# A nanobody against an M48 family metallopeptidase

A glutamate stands out on one helix of this site, a negative charge among leucines, methionines and alanines. It belongs to the target, an M48 family metallopeptidase from Bacteria candidate phyla, and the binder facing it was a nanobody.

Target sequence, possibly one domain of the protein: MRSLRLVRAGLALTLLVVAACETAPLTGRSQLIIVPEQQELAMGLQAYQDVLKKSRLSRDAAASEQVSRVGLRIAAATGRTDYRWEFHLIEDKQVNAFCLPGGKVAVYTGILPVTRDDAGLAAVLGHEVSHAIARHGAERMSQGLLVETGLAATQVALARNDPGMVRNVTALLGAGASVGLLLPWSRTQESEADHLGLIYMAKAGYPPSAARDLWVRMKAMSGGQRQPEFLSTHPAPETRIQQIEAWMPEAMRYYTPR

Starting nanobody: QVQLVESGGGLVQAGGSLRLSCAASGSLFGFMTMGWYRQAPGKQRELVAVISSGGIIKYADSVEGRSTISSDNAKNTVYLQLSSLKPEDTAVYYCNADMPFFAGPPLTLDYWGQGTQVTVSS

Computed backbone of the complex, before any changes:
């Protein structure tokens, strides 16, 4: 009889976990996402509006046109016509860009010398858009929410056996632990964004080899006194360039030069 | 579109109690870290209490043992119960919400209420 309550509780928890599973595009990886899509989209819009209020848009009409034109081609390649895609070029020397949920894209002018041309920009935007399409932010937030919910229950036991975990819990609380915004993407998420990004840029008519070349340039900059801000949230797996090369034949099947 | 409205301030005698409320607008309350801060005249704003979206609570040393922070997700409201109030607790009390982001850049997204005055007379 006591086992029956435990079996019912275990079954209920299993059903909740199964109902929260999503499938990553292309790779088919199971994702545990407990953040509803409507709230994910609302967070993306709110964050984008706040960024724009705090930012100065570029006066460079040619660069702004480039961002919009390349961005719209990447957006079309995703097939997400339900997104209200927005593209803005922000005047800032940071080497950075991002895509928030709902297709809310920002590019900082400081990344343009690194992207160099349309194809390099497409590599960046394909990678960033892929994080949004695969819902990597909602996945990371969902993982953080589950960890934080369990923190009080497990913190005492972990303190006896794993002092590093106690420090990690404290750091997550100080950084808005349920958020994960200041944490790098996981290696798996980066690999998925690289893979999806190659397909999207190829579908958009940009040569996928530009992504390899972009990451070579980004890696070369990390040897200087100051790393590009882009790399602090996008850790480069040791095998990134090798994986991109391995995916090149697949990506080329989608490529139609324009 | 997140707006925070504080209430429950007022004049109270030393040793008394107050309950402050902060109502948040919008659908994102359950994902926010909510906090109470205070600013006395001529001083910098300081933390009083914070409650994370997962329920982790931290108090400032100055109010530990005399304050309780709690949240009600159904009402989108965070509360601060203050007891054993001292004249030193006289300040404007501000509600704060930090909203998480999913993607990359170093964004600071926090929201503040207008504040509610707490005055503790001797």
């Amino acid at each position: 009889m006591r086992s029956l309550r435990l079996v019912r509780a275990g079954l209920a928890l299993t059903l909740l976990v199964v109902a929260a599973c999503e499938t990553a595009p292309l790779t088919g990886r199971s994702q545990l996402i407990i953040v509803p899509e409507q709230q994910e989209l609302a967070m993306g819009l709110q964050a984008y509006q706040d960024v724009l209020k705090k930012s100065r848009l570029s006066r460079d009409a040619a660069a702004s046109e480039q961002v919009s034109r390349v961005g719209l081609r990447i957006a079309a390649a995703t097939g997400r016509t339900d997104y209200r895609w927005e593209f803005h070029l922000i005047e800032d020397k940071q080497v950075n860009a991002f895509c928030l949920p709902g297709g809310k894209v920002a590019v900082y002018t400081g990344i343009l010398p690194v992207t160099r041309d349309d194809a390099g920009l497409a590599a960046v935007l394909g990678h960033e858009v892929s994080h949004a399409i695969a819902r990597h932010g909602a996945e990371r937030m969902s993982q953080g929410l589950l960890v934080e919910t369990g923190l009080a229950a497990t913190q005492v036991a972990l303190a006896r056996n794993d002092p590093g975990m106690v420090r990690n819990v404290t750091a997550l609380l100080g950084a808005g632990a349920s958020v994960g915004l200041l944490l790098p993407w996981s290696r798996t998420q980066e690999s998925e964004a690289d893979h999806l990004g190659l397909i999207y840029m190829a579908k958009a008519g940009y040569p996928p080899s530009a992504a390899r070349d972009l990451w070579v340039r980004m890696k070369a900059m990390s040897g200087g006194q100051r790393q590009p801000e882009f790399l602090s949230t996008h850790p480069a797996p040791e095998t990134r360039i090798q994986q991109i090369e391995a995916w090149m034949p697949e990506a080329m099947r989608y490529y139609t030069p324009r | 579109q997140v707006q925070l409205v504080e209430s429950g301030g007022g004049l109270v005698q030393a040793g008394g109690s107050l309950r402050l409320s902060c109502a948040a607008s919008g659908s994102l309350f359950g994902f926010m870290t909510m906090g109470w801060y205070r600013q006395a005249p001529g001083k910098q704003r300081e933390l009083v209490a914070v409650i994370s979206s997962g329920g982790i609570i931290k108090y400032a040393d100055s109010v530990e043992g005399r304050s309780t922070i709690s949240s009600d997700n159904a009402k989108n409201t965070v509360y601060l119960q203050l007891s054993s109030l001292k004249p030193e607790d006289t300040a404007v009390y501000y509600c704060n919400a930090d909203m998480p982001f999913f993607a990359g850049p170093p964004l600071t997204l926090d929201y503040w209420g207008q504040g509610t005055q707490v005055t503790v007379s001797s």

All structures and binding effects here were computed, and none was measured in a laboratory. Numbering runs sequentially along each chain, without an antibody scheme. Each candidate carried one mutation in the binder and was compared with the template, the best design up to that point.

## The binding loops and their footholds

At the start, the binder's CDR2 loop hydrogen-bonded to that glutamate, the target's E148. CDR1 lay against target M43 and its neighbors, while CDR3 spread over a largely hydrophobic surface.

S27->N, in CDR1, was predicted to leave binding about the same. Serine and asparagine both only grazed target Q39, so this position probably offered little to gain or lose. The template was unchanged.

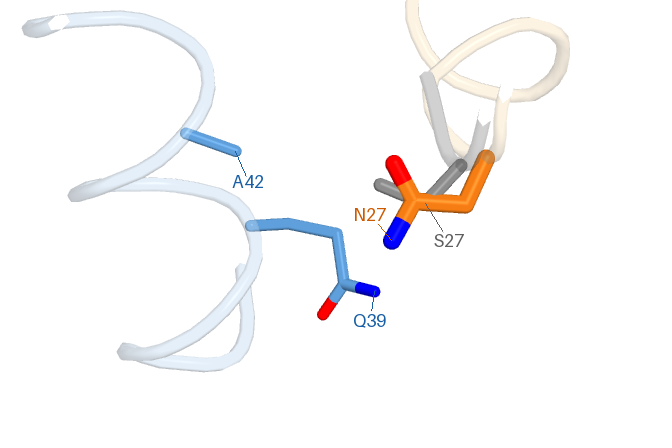
S27->N near target Q39 and A42, with the old side chain in gray, the new one in orange and target residues in blue. Here and below, any dashes link polar atoms that lie close in one sampled model; only those that persist from model to model count as bonds in the text.

G54->R, in CDR2, was predicted to strengthen binding. Glycine had offered a backbone hydrogen bond to target E148, whereas arginine lay against L145 and E148. Its long hydrocarbon stem can cover nonpolar surface, and its charge may suit the nearby glutamate, although no salt bridge appeared. The pose also shifted: binder F101 gained contact with target M141, G144 and E148, while binder S53 lost its hydrogen bond to E148. The benefit may therefore have extended beyond the arginine itself. This candidate became the template.

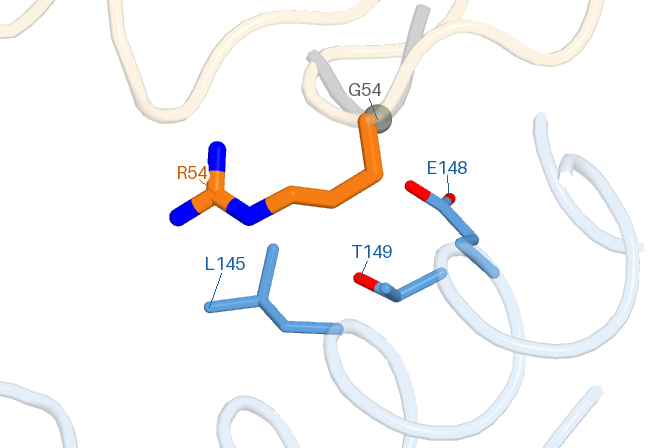
G54->R beside target L145, E148 and T149.

P105->A, in CDR3, made little difference to predicted binding. Proline had rested on target T233, and alanine rested on F98 instead. One small contact apparently stood in for another, and the template kept its proline.

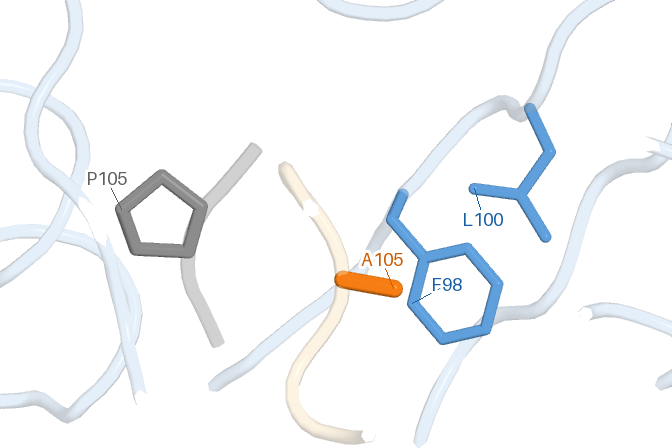
P105->A near target F98 and L100, with the old binder laid onto the new pose.

F31->H, in CDR1, was predicted to weaken binding sharply. Phenylalanine had nestled among target V35, Q39, M43, M141 and L145, and with histidine the complex could not be modelled reliably. Histidine keeps a ring but is smaller and more polar, which probably suited this greasy pocket poorly.

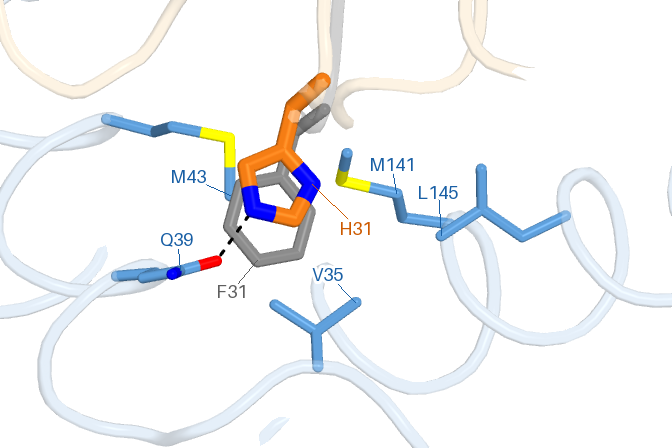
F31->H among target V35, Q39, M43, M141 and L145.

## Around the target's E148

With S53->D, in CDR2, predicted binding became much weaker. Serine had only brushed target L145 and E148, and the aspartate candidate had no trustworthy pose. Repulsion from E148 might have contributed, as might a lack of room, but the light original contacts did not explain so large a loss.

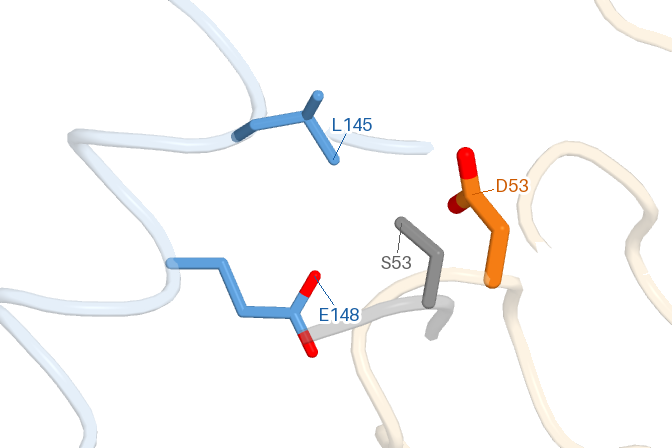
S53->D near target L145 and E148.

F101->D, in CDR3, left predicted binding roughly unchanged. The phenylalanine had pressed against target M141, G144 and E148. Aspartate instead formed a salt bridge with R140 and touched L182, while binder P100 regained contact with target M141. These new interactions plausibly offset the loss of the ring, but the template retained F101.

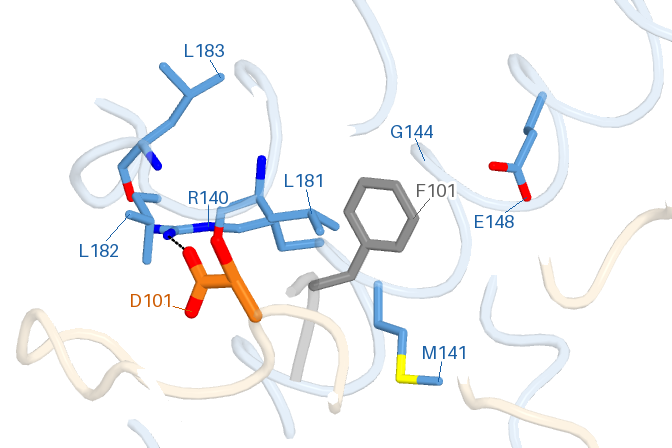
F101->D with target R140, M141, G144, E148 and L181 to L183.

S53->Y was predicted to weaken binding greatly. Tyrosine in place of the serine bordering target L145 and E148 gave no dependable pose. Since a neutral aromatic residue fared as poorly as an acidic one, charge alone could not account for both results. The position may need a small side chain, either to fit or to preserve the loop's shape.

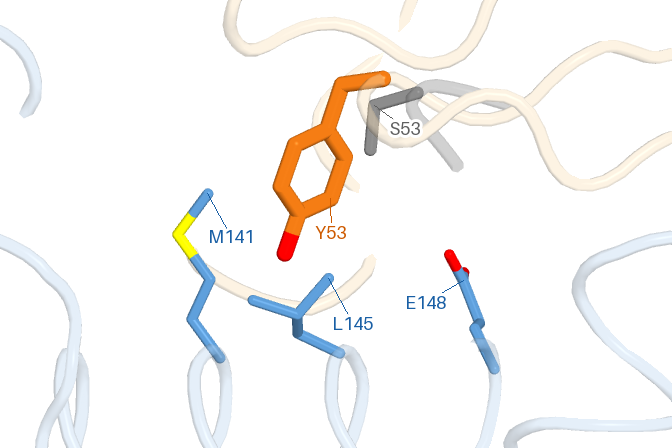
S53->Y near target M141, L145 and E148.

For S52->K, also in CDR2, binding was predicted to stay about level. Serine had hydrogen-bonded to target E148, and lysine lay against it without making a salt bridge. Placing opposite charges side by side thus brought no evident reward, perhaps because it cost a well-placed hydrogen bond. S52 stayed in the template.

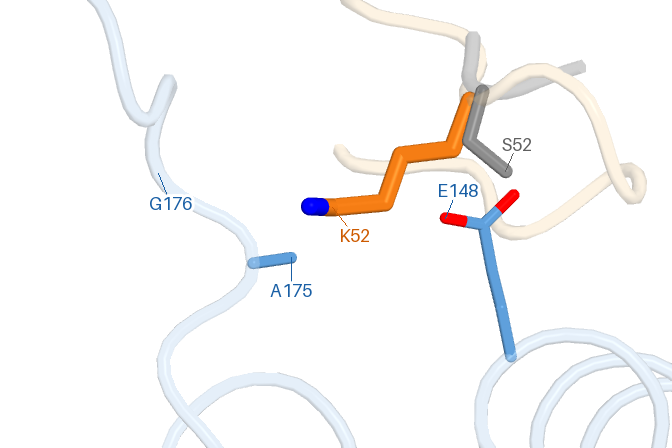
S52->K beside target E148, A175 and G176.

G55->V was predicted to weaken binding. This CDR2 glycine had made only glancing contact with target A152, and the valine version could not be placed with confidence. Glycine can adopt backbone angles that branched valine resists, so the mutation may have strained the turn.

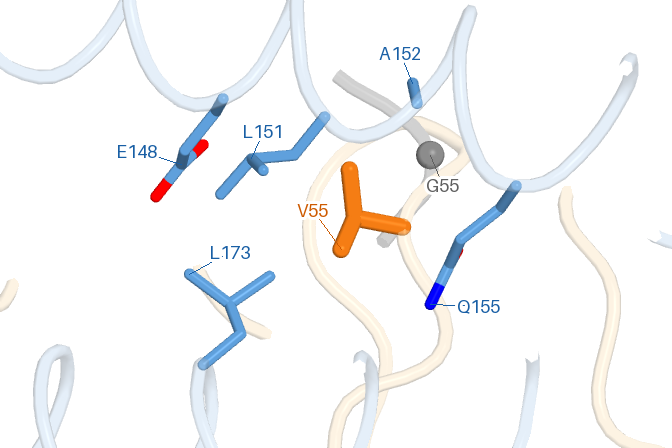
G55->V near target E148, L151, A152, Q155 and L173.

## The patch around the target's M43 and M141

M99->L, in CDR3, was predicted to strengthen binding. Methionine had scarcely reached target M43, whereas leucine settled against it. Leucine is similarly hydrophobic but less flexible, so it may have filled the space at a smaller cost in freedom of motion. Although binder F102 lost contact with target M141 and binder K58 with target T170, this candidate became the template, carrying G54->R+M99->L.

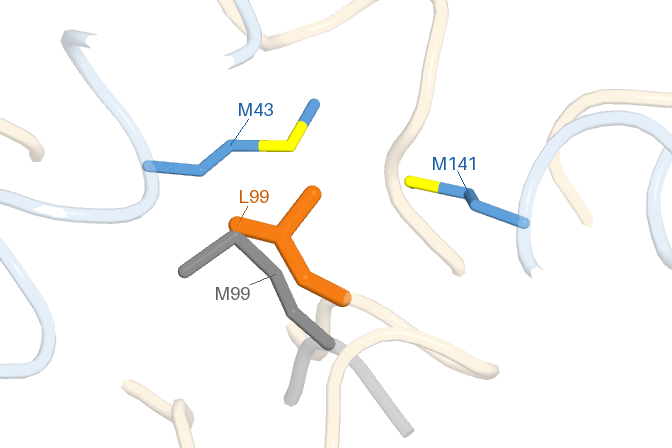
M99->L beside target M43 and M141.

F102->H, in CDR3, was predicted to weaken binding. Phenylalanine had fitted against target M43, G44, A47 and P101. In a shifted pose, histidine lay against R140 and L181 instead, with a backbone hydrogen bond to R140. Binder F101 moved toward the vacated surface and gave up target M141, G144 and E148. The more polar ring seemed unable to hold the original hydrophobic seat.

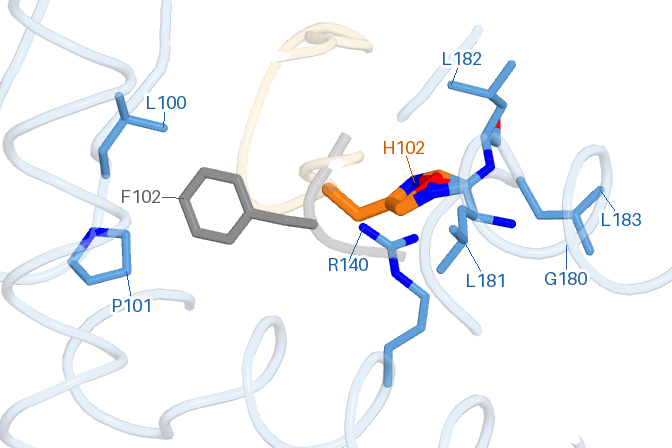
F102->H with target L100, P101, R140 and G180 to L183.

Predicted binding weakened steeply with F31->T. The CDR1 phenylalanine had been in contact with target V35, P36, Q39, M43, M141 and L145, and threonine yielded no reliable pose. Like histidine, it offered less nonpolar surface, which suggested that the pocket needed a large hydrophobic occupant.

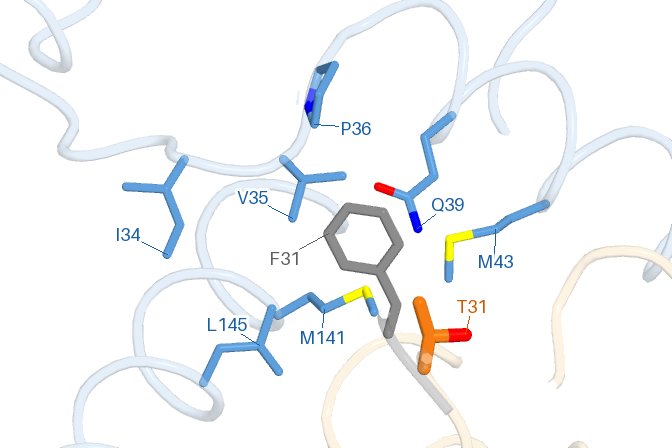
F31->T among target I34, V35, P36, Q39, M43, M141 and L145.

## The CDR2 and CDR3 contact surfaces

I56->L, in CDR2, was predicted to strengthen binding substantially. Isoleucine had touched target E148, L151, A152 and L173. Leucine kept those partners and also reached Q155 and T170. The two side chains are isomers, but leucine branches farther from the backbone, which probably matched this recess better. In addition, the binder's framework residue Y37 gained a hydrogen bond to the backbone of target A175, and binder K58 returned to target T170. The template now carried G54->R+I56->L+M99->L.

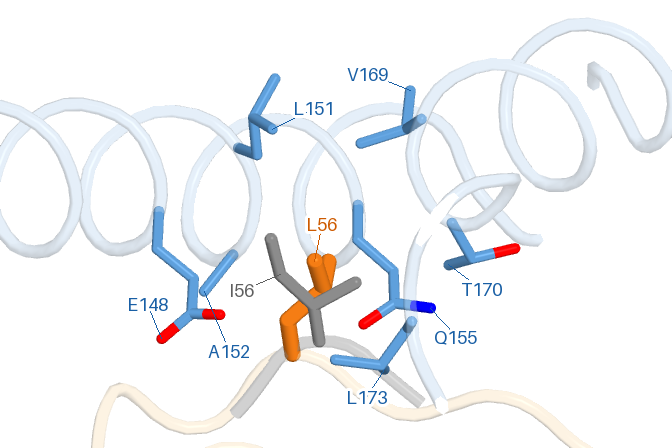
I56->L among target E148, L151, A152, Q155, V169, T170 and L173.

F102->V gave weaker predicted binding. In this template, phenylalanine lay against target M43, A47, L100 and P101, and its backbone hydrogen-bonded to R140. Valine kept only a faint contact with R140. Hydrophobicity alone was apparently insufficient when the side chain was too short to span the site.

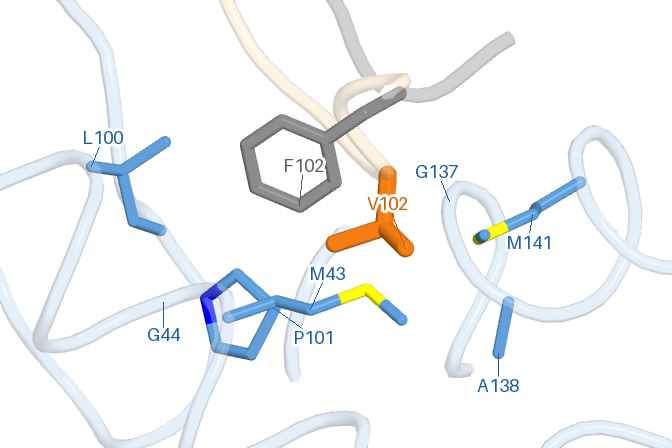
F102->V near target M43, G44, L100, P101, G137, A138 and M141.

R54->G, a return to the starting residue, was predicted to weaken binding markedly. Arginine had covered target L145, E148 and T149, while glycine merely skimmed T149 and A152. The hydrogen bonds from binder S52 to target E148 and from binder Y37 to target A175 also disappeared. Arginine thus still mattered alongside the two leucines, possibly by holding its neighbors in place.

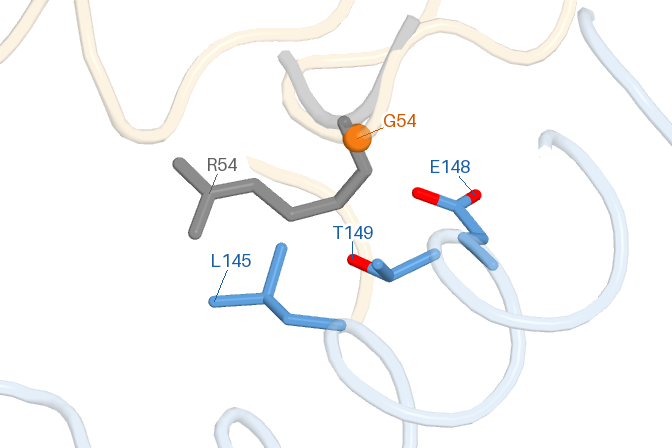
R54->G beside target L145, E148 and T149.

F102->K was predicted to weaken binding. Lysine lay against target L182, abandoning phenylalanine's contacts with M43, A47, L100 and P101 and the backbone hydrogen bond to R140. Binder F101 again moved toward the vacated surface. Taken with histidine and valine, this suggested that the position needed bulk and nonpolar character together.

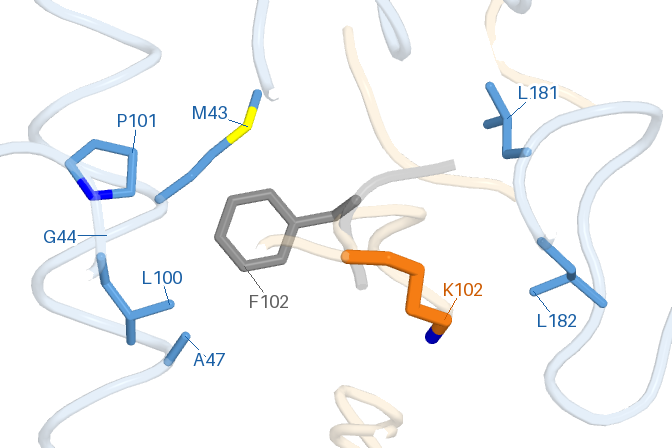
F102->K with target M43, G44, A47, L100, P101, L181 and L182.

## The interface as a whole

The best design carried G54->R+I56->L+M99->L. It was predicted to bind far more strongly than the starting nanobody, and its interface was modelled with confidence.

Final nanobody: QVQLVESGGGLVQAGGSLRLSCAASGSLFGFMTMGWYRQAPGKQRELVAVISSRGLIKYADSVEGRSTISSDNAKNTVYLQLSSLKPEDTAVYYCNADLPFFAGPPLTLDYWGQGTQVTVSS

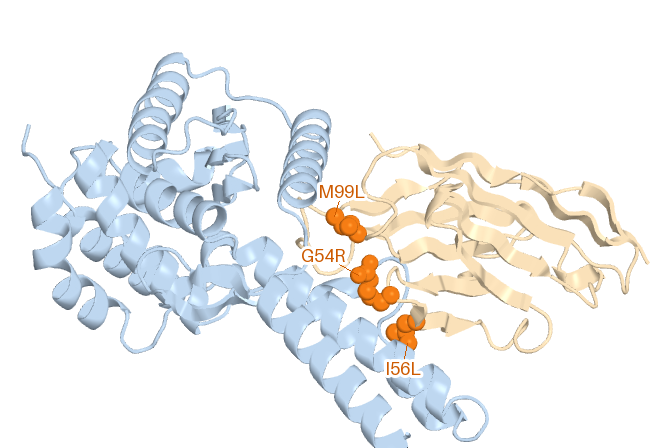
The whole final complex, with the target in pale blue, the binder in pale orange and the side chains that differ from the start as orange spheres.

The predictions favored large hydrophobic side chains on both sides of the target's M43: binder F31 in the pocket running from target V35 to L145, and binder F102 against target A47, L100 and P101. Leucine at binder position 99 was preferred to methionine on the same patch. Along the helix bearing target E148, the predictions favored arginine at binder position 54 and leucine at 56, the latter reaching target L151, Q155, T170 and L173.

Binder positions 27, 52, 101 and 105 tolerated the substitutions tried, with no clear gain. The predictions argued against smaller or more polar residues at binder positions 31 and 102, against removing the side chain at 54, and against enlarging S53 or G55 in the CDR2 turn.